A nanobody against rpa43

A tyrosine beside an aspartate marks one strand of a leucine-rich site on rpa43, a subunit of RNA polymerase I from Schizosaccharomyces pombe.

Target sequence: MPDLSLYKQTVDLYLSIAPGHSRDPLNAIQEHMDSMILSKLPRINGIVLAYDNIRFLEKSAKVMYDSPFSFIWVRVDVLVFSPKKGDCLEGKINLVSPSHIGLLILGIFNASIPRKSIPKDWIFIEPDTTEEQGRWKTNDGNILEPGKDLEFVVDGIQREAGLTMVQGTLANS

Starting nanobody: QVQLQESGGGLVQPGGSLRLSCAASGFTSNLYVDYWVRQAPEKGLEWVSTILGGSGKAYYKDSVKGRFTVSRDNAKNTLYLQMNSLKPEDAAQYYCARVSVSPSSTIAKLYRGQGTQVTVSS

Modelled complex:
């Protein structure tokens, strides 16, 4: 059964409140959290997709002597995408080539299965027209093509041009 | 009991517009990510768009970018997909889906509605 690799975490954050937001500190914190969506936060192993339940841990923010900002501890619940090696994930194929299979996990996270991680007895079938992508045929006769779901095992996490990519394997499946 | 219910599908001419709605009920957590997916006859499910629960930041499949807009109305707990400049290849059963975490769990679950049909006649 494939995992989603999505987890709830409760985290404490030390966040600044600009002088212009002093009358609405919750809105200031919401703007911070909005800016952190699809980012890795300090002390969070994964990518933040959503947040909820902002709680102030102090009655008043602290003003630092050399800053016009005030600072406050908040507690927040976050939904985090945190795949790890060995996880079984499902992605939707969006690219098929002789060199790799490209997928999207949850519609937004890129995954790639390189040729070396595709079983040797699977066969790449050239497209019928130059406007179509090819297909992979499994040893069971199943056809892998764009739009199909595919289960794979996470082999690693890579960064490519500043983007996170899940590296997958179908070998030994 | 959690439920996603799509509506707004129908028959439209090429170049026309439709707005799909997805009413969400019974969810007790605001930790979620919403999707629109679609399925044409004899094809698999195809991702169309994603909208993040907190920020409302949206992502689109390349073939619909600029034509489709996903949005949320938090007061009505409703997800929308505005589809403009519809093409025959957009005809499909459209589903909304949500990945959400219950208050008592750390593990997310995927929910999907029953779908609504979009037909584009040439």
């Amino acid at each position: 059964m494939p995992d989603l690799s999505l987890y709830k975490q409760t985290v404490d954050l030390y966040l600044s409140i600009a002088p212009g937001h002093s009358r609405d500190p919750l809105n200031a914190i919401q703007e911070h959290m909005d800016s952190m969506i699809l980012s890795k936060l300090p002390r969070i192993n994964g990518i933040v997709l959503a947040y909820d339940n902002i709680r102030f841990l102090e009655k008043s923010a602290k003003v630092m002597y050399d800053s016009p900002f005030s600072f406050i501890w908040v507690r927040v619940d976050v939904l985090v995408f945190s795949p790890k090696k060995g996880d079984c994930l499902e992605g939707k194929i969006n690219l098929v080539s002789p060199s790799h299979i490209g997928l999207l996990i949850l519609g937004i996270f890129n995954a790639s299965i390189p040729r070396k991680s595709i079983p040797k007895d699977w066969i790449f079938i050239e497209p019928d027209t130059t406007e179509e992508q090819g297909r992979w045929k499994t040893n069971d006769g199943n056809i892998l093509e764009p739009g199909k779901d595919l289960e794979f095992v996470v082999d690693g996490i890579q960064r490519e041009a500043g983007l996170t990519m899940v590296q997958g394997t179908l070998a030994n499946s | 009991q959690v439920q996603l219910q799509e509506s707004g599908g129908g028959l439209v001419q090429p170049g026309g517009s439709l707005r799909l709605s997805c009413a969400a009920s019974g969810f007790t957590s605001n930790l979620y990510v919403d999707y629109w997916v679609r399925q044409a006859p004899e094809k698999g499910l195809e991702w169309v768009s994603t909208i993040l629960g907190g920020s409302g930041k949206a992502y689109y499949k390349d073939s619909v970018k600029g034509r489709f807009t996903v949005s949320r109305d938090n007061a009505k707990n409703t997800l929308y997909l505005q589809m403009n400049s519809l093409k025959p290849e957009d005809a499909a059963q459209y589903y909304c889906a949500r990945v959400s975490v219950s208050p008592s769990s750390t593990i997310a679950k995927l929910y999907r509605g029953q779908g609504t049909q979009v037909t584009v006649s040439s």

That pair is Tyr51 and Asp52. Numbering runs sequentially along each chain, not by an antibody scheme. Each candidate mutates the baseline, the best nanobody so far. Structures and outcomes alike come from computer prediction, and none is measured in an assay.

1. What do Tyr32His in CDR1 and Ile107Lys in CDR3 do?

Result: They are predicted to boost binding greatly and become part of the baseline. Ile107 only grazes target Leu6, whereas Lys107 forms a salt bridge with target Asp3 and lies against Tyr7. Position 32 stays marginal. The charge pair is the likelier cause, though this candidate cannot separate the mutations.

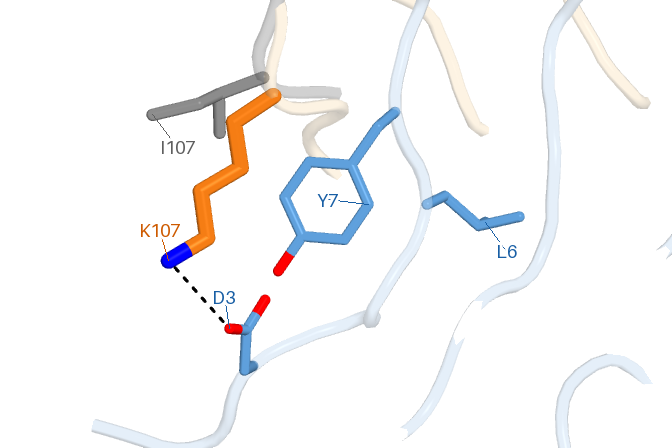
Ile107Lys, with the old side chain gray, the new one orange, and target Asp3, Leu6 and Tyr7 blue. The close-ups each come from a single predicted structure, whose polar contacts are dashed; a bond that most other predictions lack is treated as absent in the text.

2. How do His32Val in CDR1 and Ala108Ile in CDR3 fare?

Result: Predicted binding diminishes sharply, so the baseline stays. Ile108 reaches target Tyr7 but loses alanine's backbone hydrogen bond with Leu6, while Val32 hardly meets the target. A branched side chain at 108 may pry the backbones apart, although either mutation could contribute.

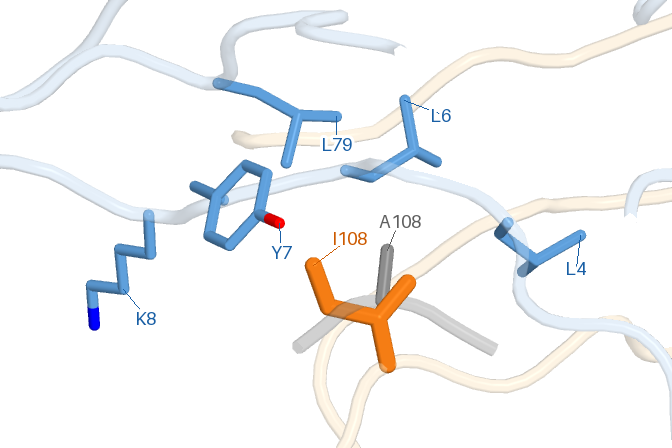
Ala108Ile beside target Leu6, Tyr7 and Leu79.

3. What follows from Lys57Leu in CDR2 with Lys107Thr and Ala108Pro in CDR3?

Result: The trio is predicted to diminish binding greatly and is dropped. Leu57 gains contact with target Ile37, but Thr107 holds neither Asp3 nor Tyr7. Pro108, lacking an amide hydrogen, loses the backbone bond with target Leu6. Added nonpolar contact apparently cannot repay these losses.

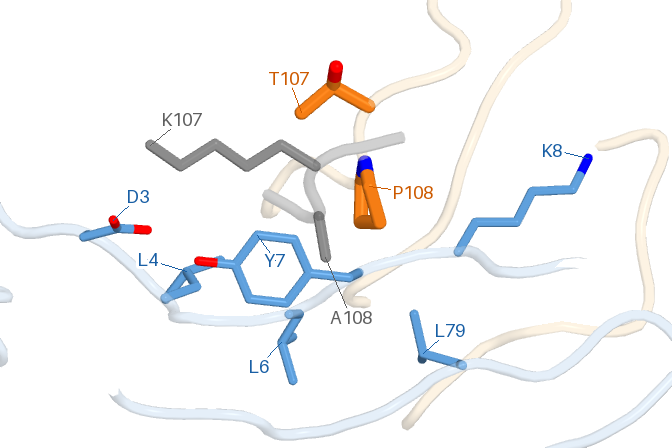
Ala108Pro and Lys107Thr near target Asp3, Leu6, Tyr7 and Leu79.

4. What if Gly54Ala in CDR2 accompanies Lys107Thr and Ala108Pro?

Result: Binding is predicted to diminish steeply, and the baseline holds. The nanobody cannot be placed reliably, so contacts offer no explanation. The CDR3 mutations shared with candidate 3 are plausible suspects.

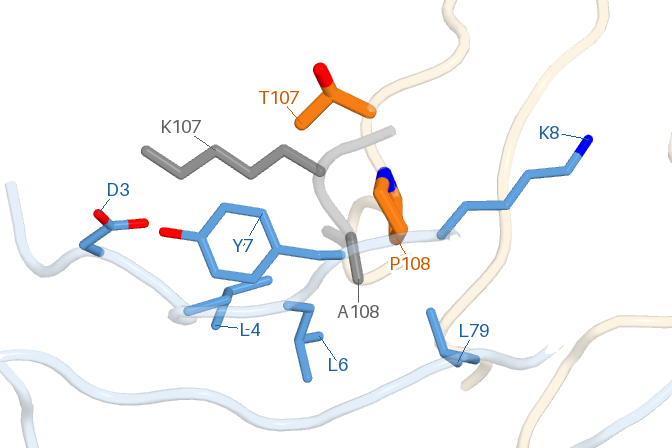
Ala108Pro and Lys107Thr with target Asp3, Leu6 and Tyr7.

5. Does Leu31Ile in CDR1 make a difference?

Result: Predicted binding is essentially unchanged, and leucine stays. Leu31 nestles among target Lys8, Ala50, Tyr51, Asp52, Asp77, Val78 and Leu79. Isoleucine keeps Lys8, Asp52, Asp77 and Leu79, suggesting that a similarly sized hydrophobic residue fills this spot adequately.

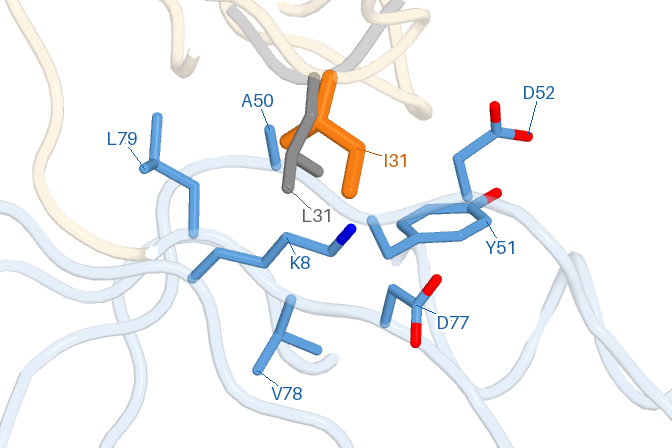
Leu31Ile among target Lys8, Tyr51, Asp52, Asp77 and Leu79.

6. What comes of Leu52Tyr, Gly54Tyr and Ser55Leu in CDR2?

Result: The set leaves predicted binding about level and is not adopted. Tyr52 keeps leucine's target partners, Ile37, Leu38 and Leu49. Tyr54 adds contact with target Gln30 and Tyr51 along with backbone hydrogen bonds, and Leu55 reaches Gln30 and Glu31. Losses elsewhere, including binder Gly53's backbone bond with target Leu49, may cancel these gains.

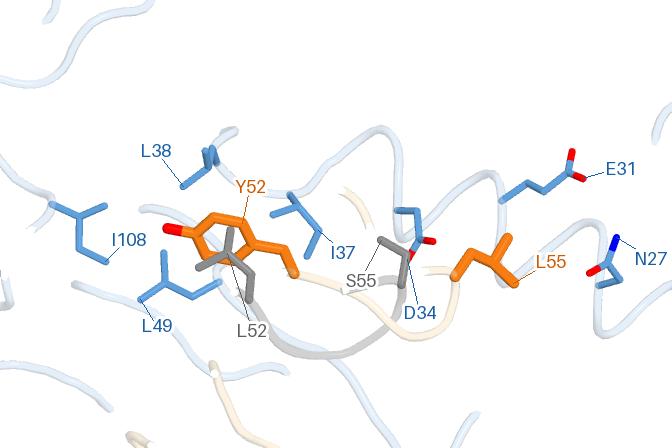
Leu52Tyr and Ser55Leu near target Glu31, Asp34, Ile37, Leu38 and Leu49.

7. How does Lys107Thr fare alone?

Result: This CDR3 mutation is predicted to diminish binding greatly, so lysine remains. Threonine still touches target Tyr7 but, short and uncharged, cannot form the salt bridge with Asp3. That points to the charge pair as important, although contacts elsewhere also shift.

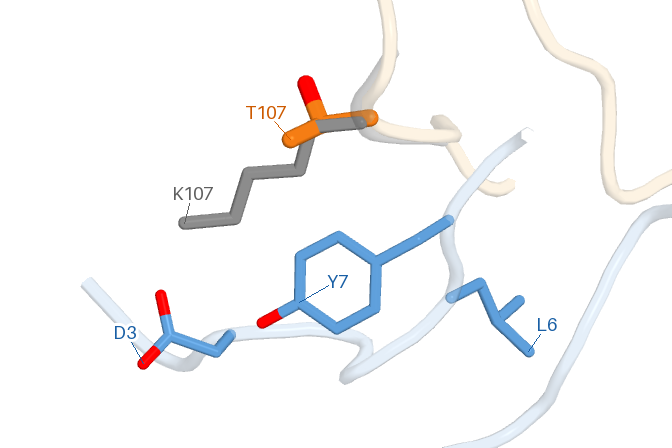
Lys107Thr beside target Asp3, Leu6 and Tyr7.

8. What happens with Gly53Tyr and Lys57Leu in CDR2 plus Ala108Ile in CDR3?

Result: Modelled binding diminishes severely, and none is kept. No dependable pose emerges to show why. In the baseline, Gly53 and Ala108 bond backbone to backbone with target Leu49 and Leu6 respectively, so bulk at either might obstruct a close approach.

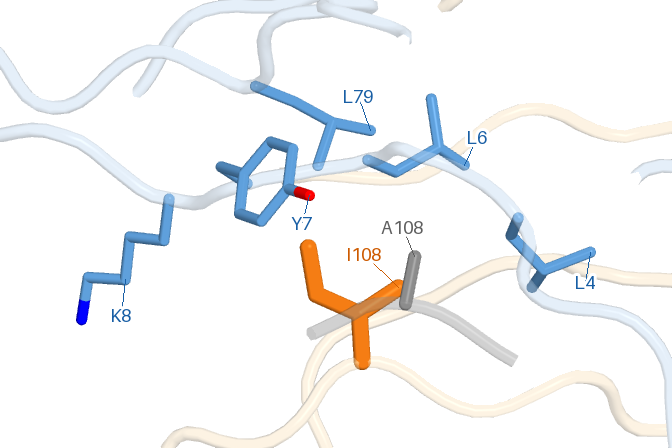
Ala108Ile with target Leu4, Leu6, Tyr7 and Leu79.

9. What is the effect of Gly54Asn in CDR2?

Result: It is predicted to boost binding and joins the baseline. Glycine merely brushes target Tyr51, whereas asparagine rests against it and hydrogen-bonds to its backbone. This seems to outweigh the loss of bonds from binder Gly53 and Ser55 to target Leu49 and Asp34.

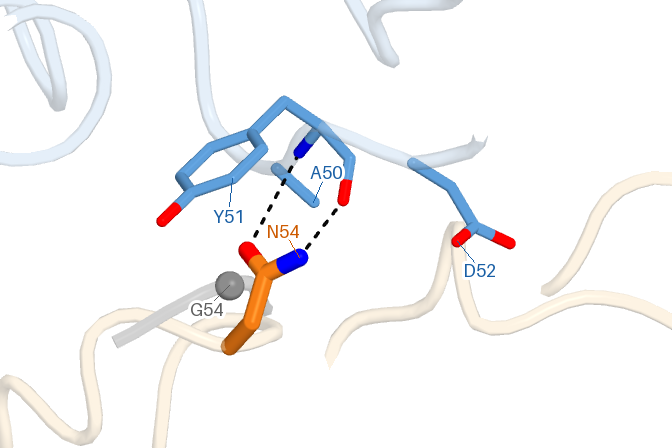
Gly54Asn beside target Ala50, Tyr51 and Asp52.

10. How does Asn30Arg in CDR1 compare?

Result: Predicted binding holds steady, and Asn30 stays. Both residues touch target Asp52 and hydrogen-bond to it through their own backbone, which may explain why the side chain matters little. Arginine forms no salt bridge despite the nearby acid.

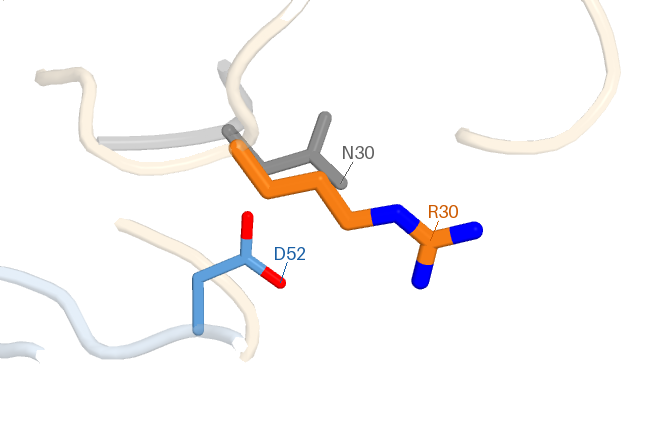
Asn30Arg next to target Asp52.

11. What about Asn30Arg with Lys107Pro in CDR3?

Result: The pair is predicted to diminish binding and is discarded. Arg30 keeps target Asp52, while Pro107 retains Tyr7 but forfeits the Asp3 salt bridge. Binder Asn54 also loses its bond to target Tyr51. Since Asn30Arg alone is neutral, proline is the probable cause.

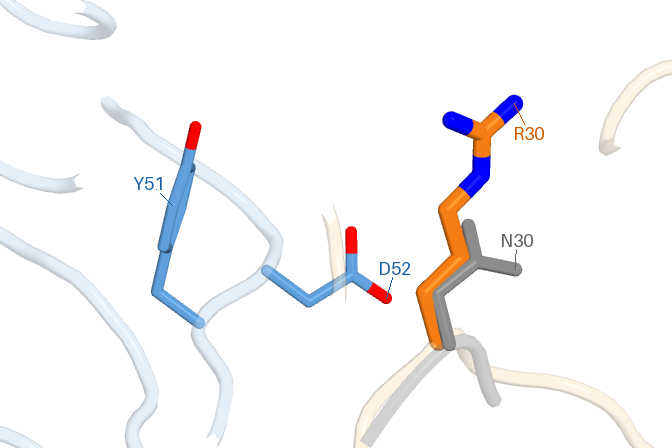
Asn30Arg with target Tyr51 and Asp52.

12. Where do Asn30His in CDR1 and Leu52Ile and Ser55Gly in CDR2 lead?

Result: A boost in binding is predicted, making this the baseline. Ile52 keeps target Leu38 and trades Leu49 for Ile37 and Ile108. His30 preserves the contacts with target Asp52, Gly55 lets go of Ile37, and binder Gly53 regains its backbone bond with target Leu49. Better hydrophobic fit or a more flexible loop could be responsible, but no mutation is isolated.

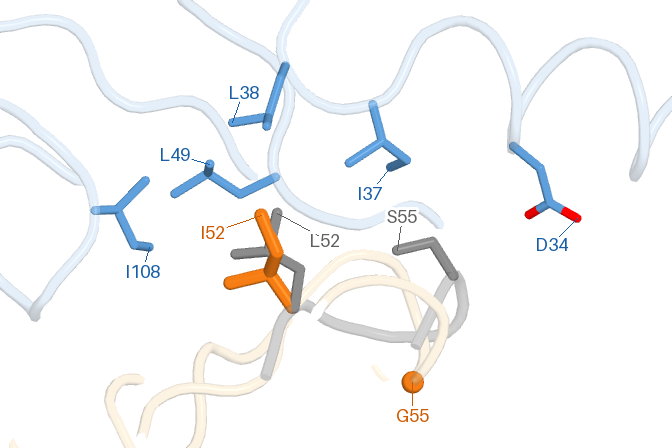
Leu52Ile and Ser55Gly near target Ile37, Leu38, Leu49 and Ile108.

13. What do the reversions His32Tyr in CDR1 and Asn54Gly in CDR2 bring?

Result: They are predicted to diminish binding, so His32 and Asn54 remain. Either residue at 32 only skims target Ala50 and Leu79, while Gly54 gives up the packing and hydrogen bond with target Tyr51. Read alongside candidate 9, this suggests position 54 is the main cause.

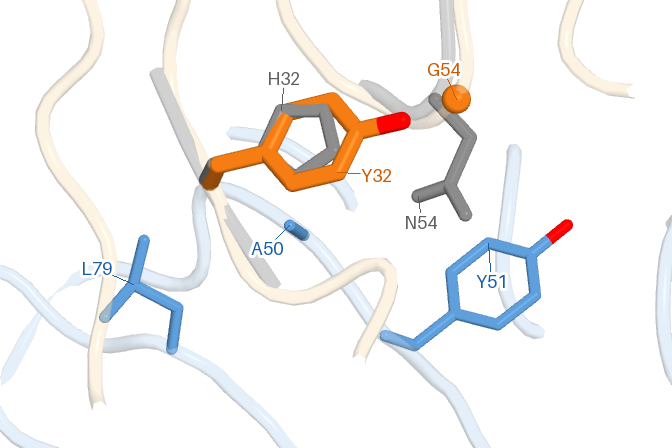
Asn54Gly and His32Tyr near target Ala50, Tyr51 and Leu79.

14. How do Thr50Trp in CDR2 and Lys109Ile in CDR3 perform?

Result: Computed binding diminishes greatly, leaving the baseline in place. Trp50 reaches target Leu38 and Leu49 but loses threonine's hydrogen bond to the Leu106 backbone. Position 109 stays peripheral. The nanobody shifts and its His30 leaves target Asp52, perhaps because the bulky ring acts as a wedge, though tryptophan is not tested alone.

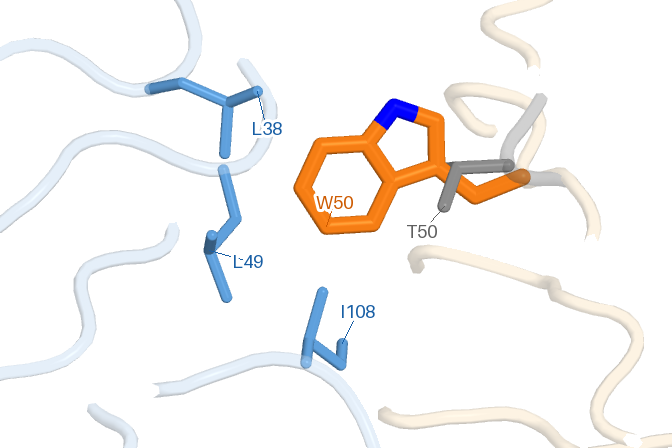
Thr50Trp near target Leu38, Leu49 and Ile108, with the old binder laid onto the new pose.

Candidate 12 is the best overall, carrying Asn30His, Tyr32His, Leu52Ile, Gly54Asn, Ser55Gly and Ile107Lys. Together these are predicted to boost binding greatly over the start, with a confidently modelled interface.

Final nanobody: QVQLQESGGGLVQPGGSLRLSCAASGFTSHLHVDYWVRQAPEKGLEWVSTIIGNGGKAYYKDSVKGRFTVSRDNAKNTLYLQMNSLKPEDAAQYYCARVSVSPSSTKAKLYRGQGTQVTVSS

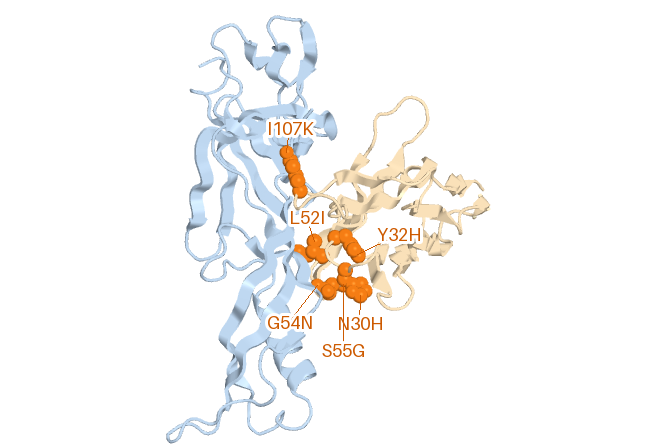
The final complex, with the target pale blue, the binder pale orange and side chains that differ from the start as orange spheres.

The predictions most clearly favor a long, positive side chain at binder position 107, where lysine pairs with target Asp3. They also favor asparagine at 54 against target Tyr51. Hydrophobic residues suit 31, near target Leu79, and 52, on the patch around target Leu38, while position 30 tolerates several side chains.

Small residues appear preferable where the backbones meet: binder Gly53 with target Leu49, and Ala108 with target Leu6. The predictions argue against removing the charge at 107 and, less certainly because those mutations come in combinations, against isoleucine or proline at 108 and large rings at 50 or 53. Extra hydrophobic contact alone is no assurance of better predicted binding.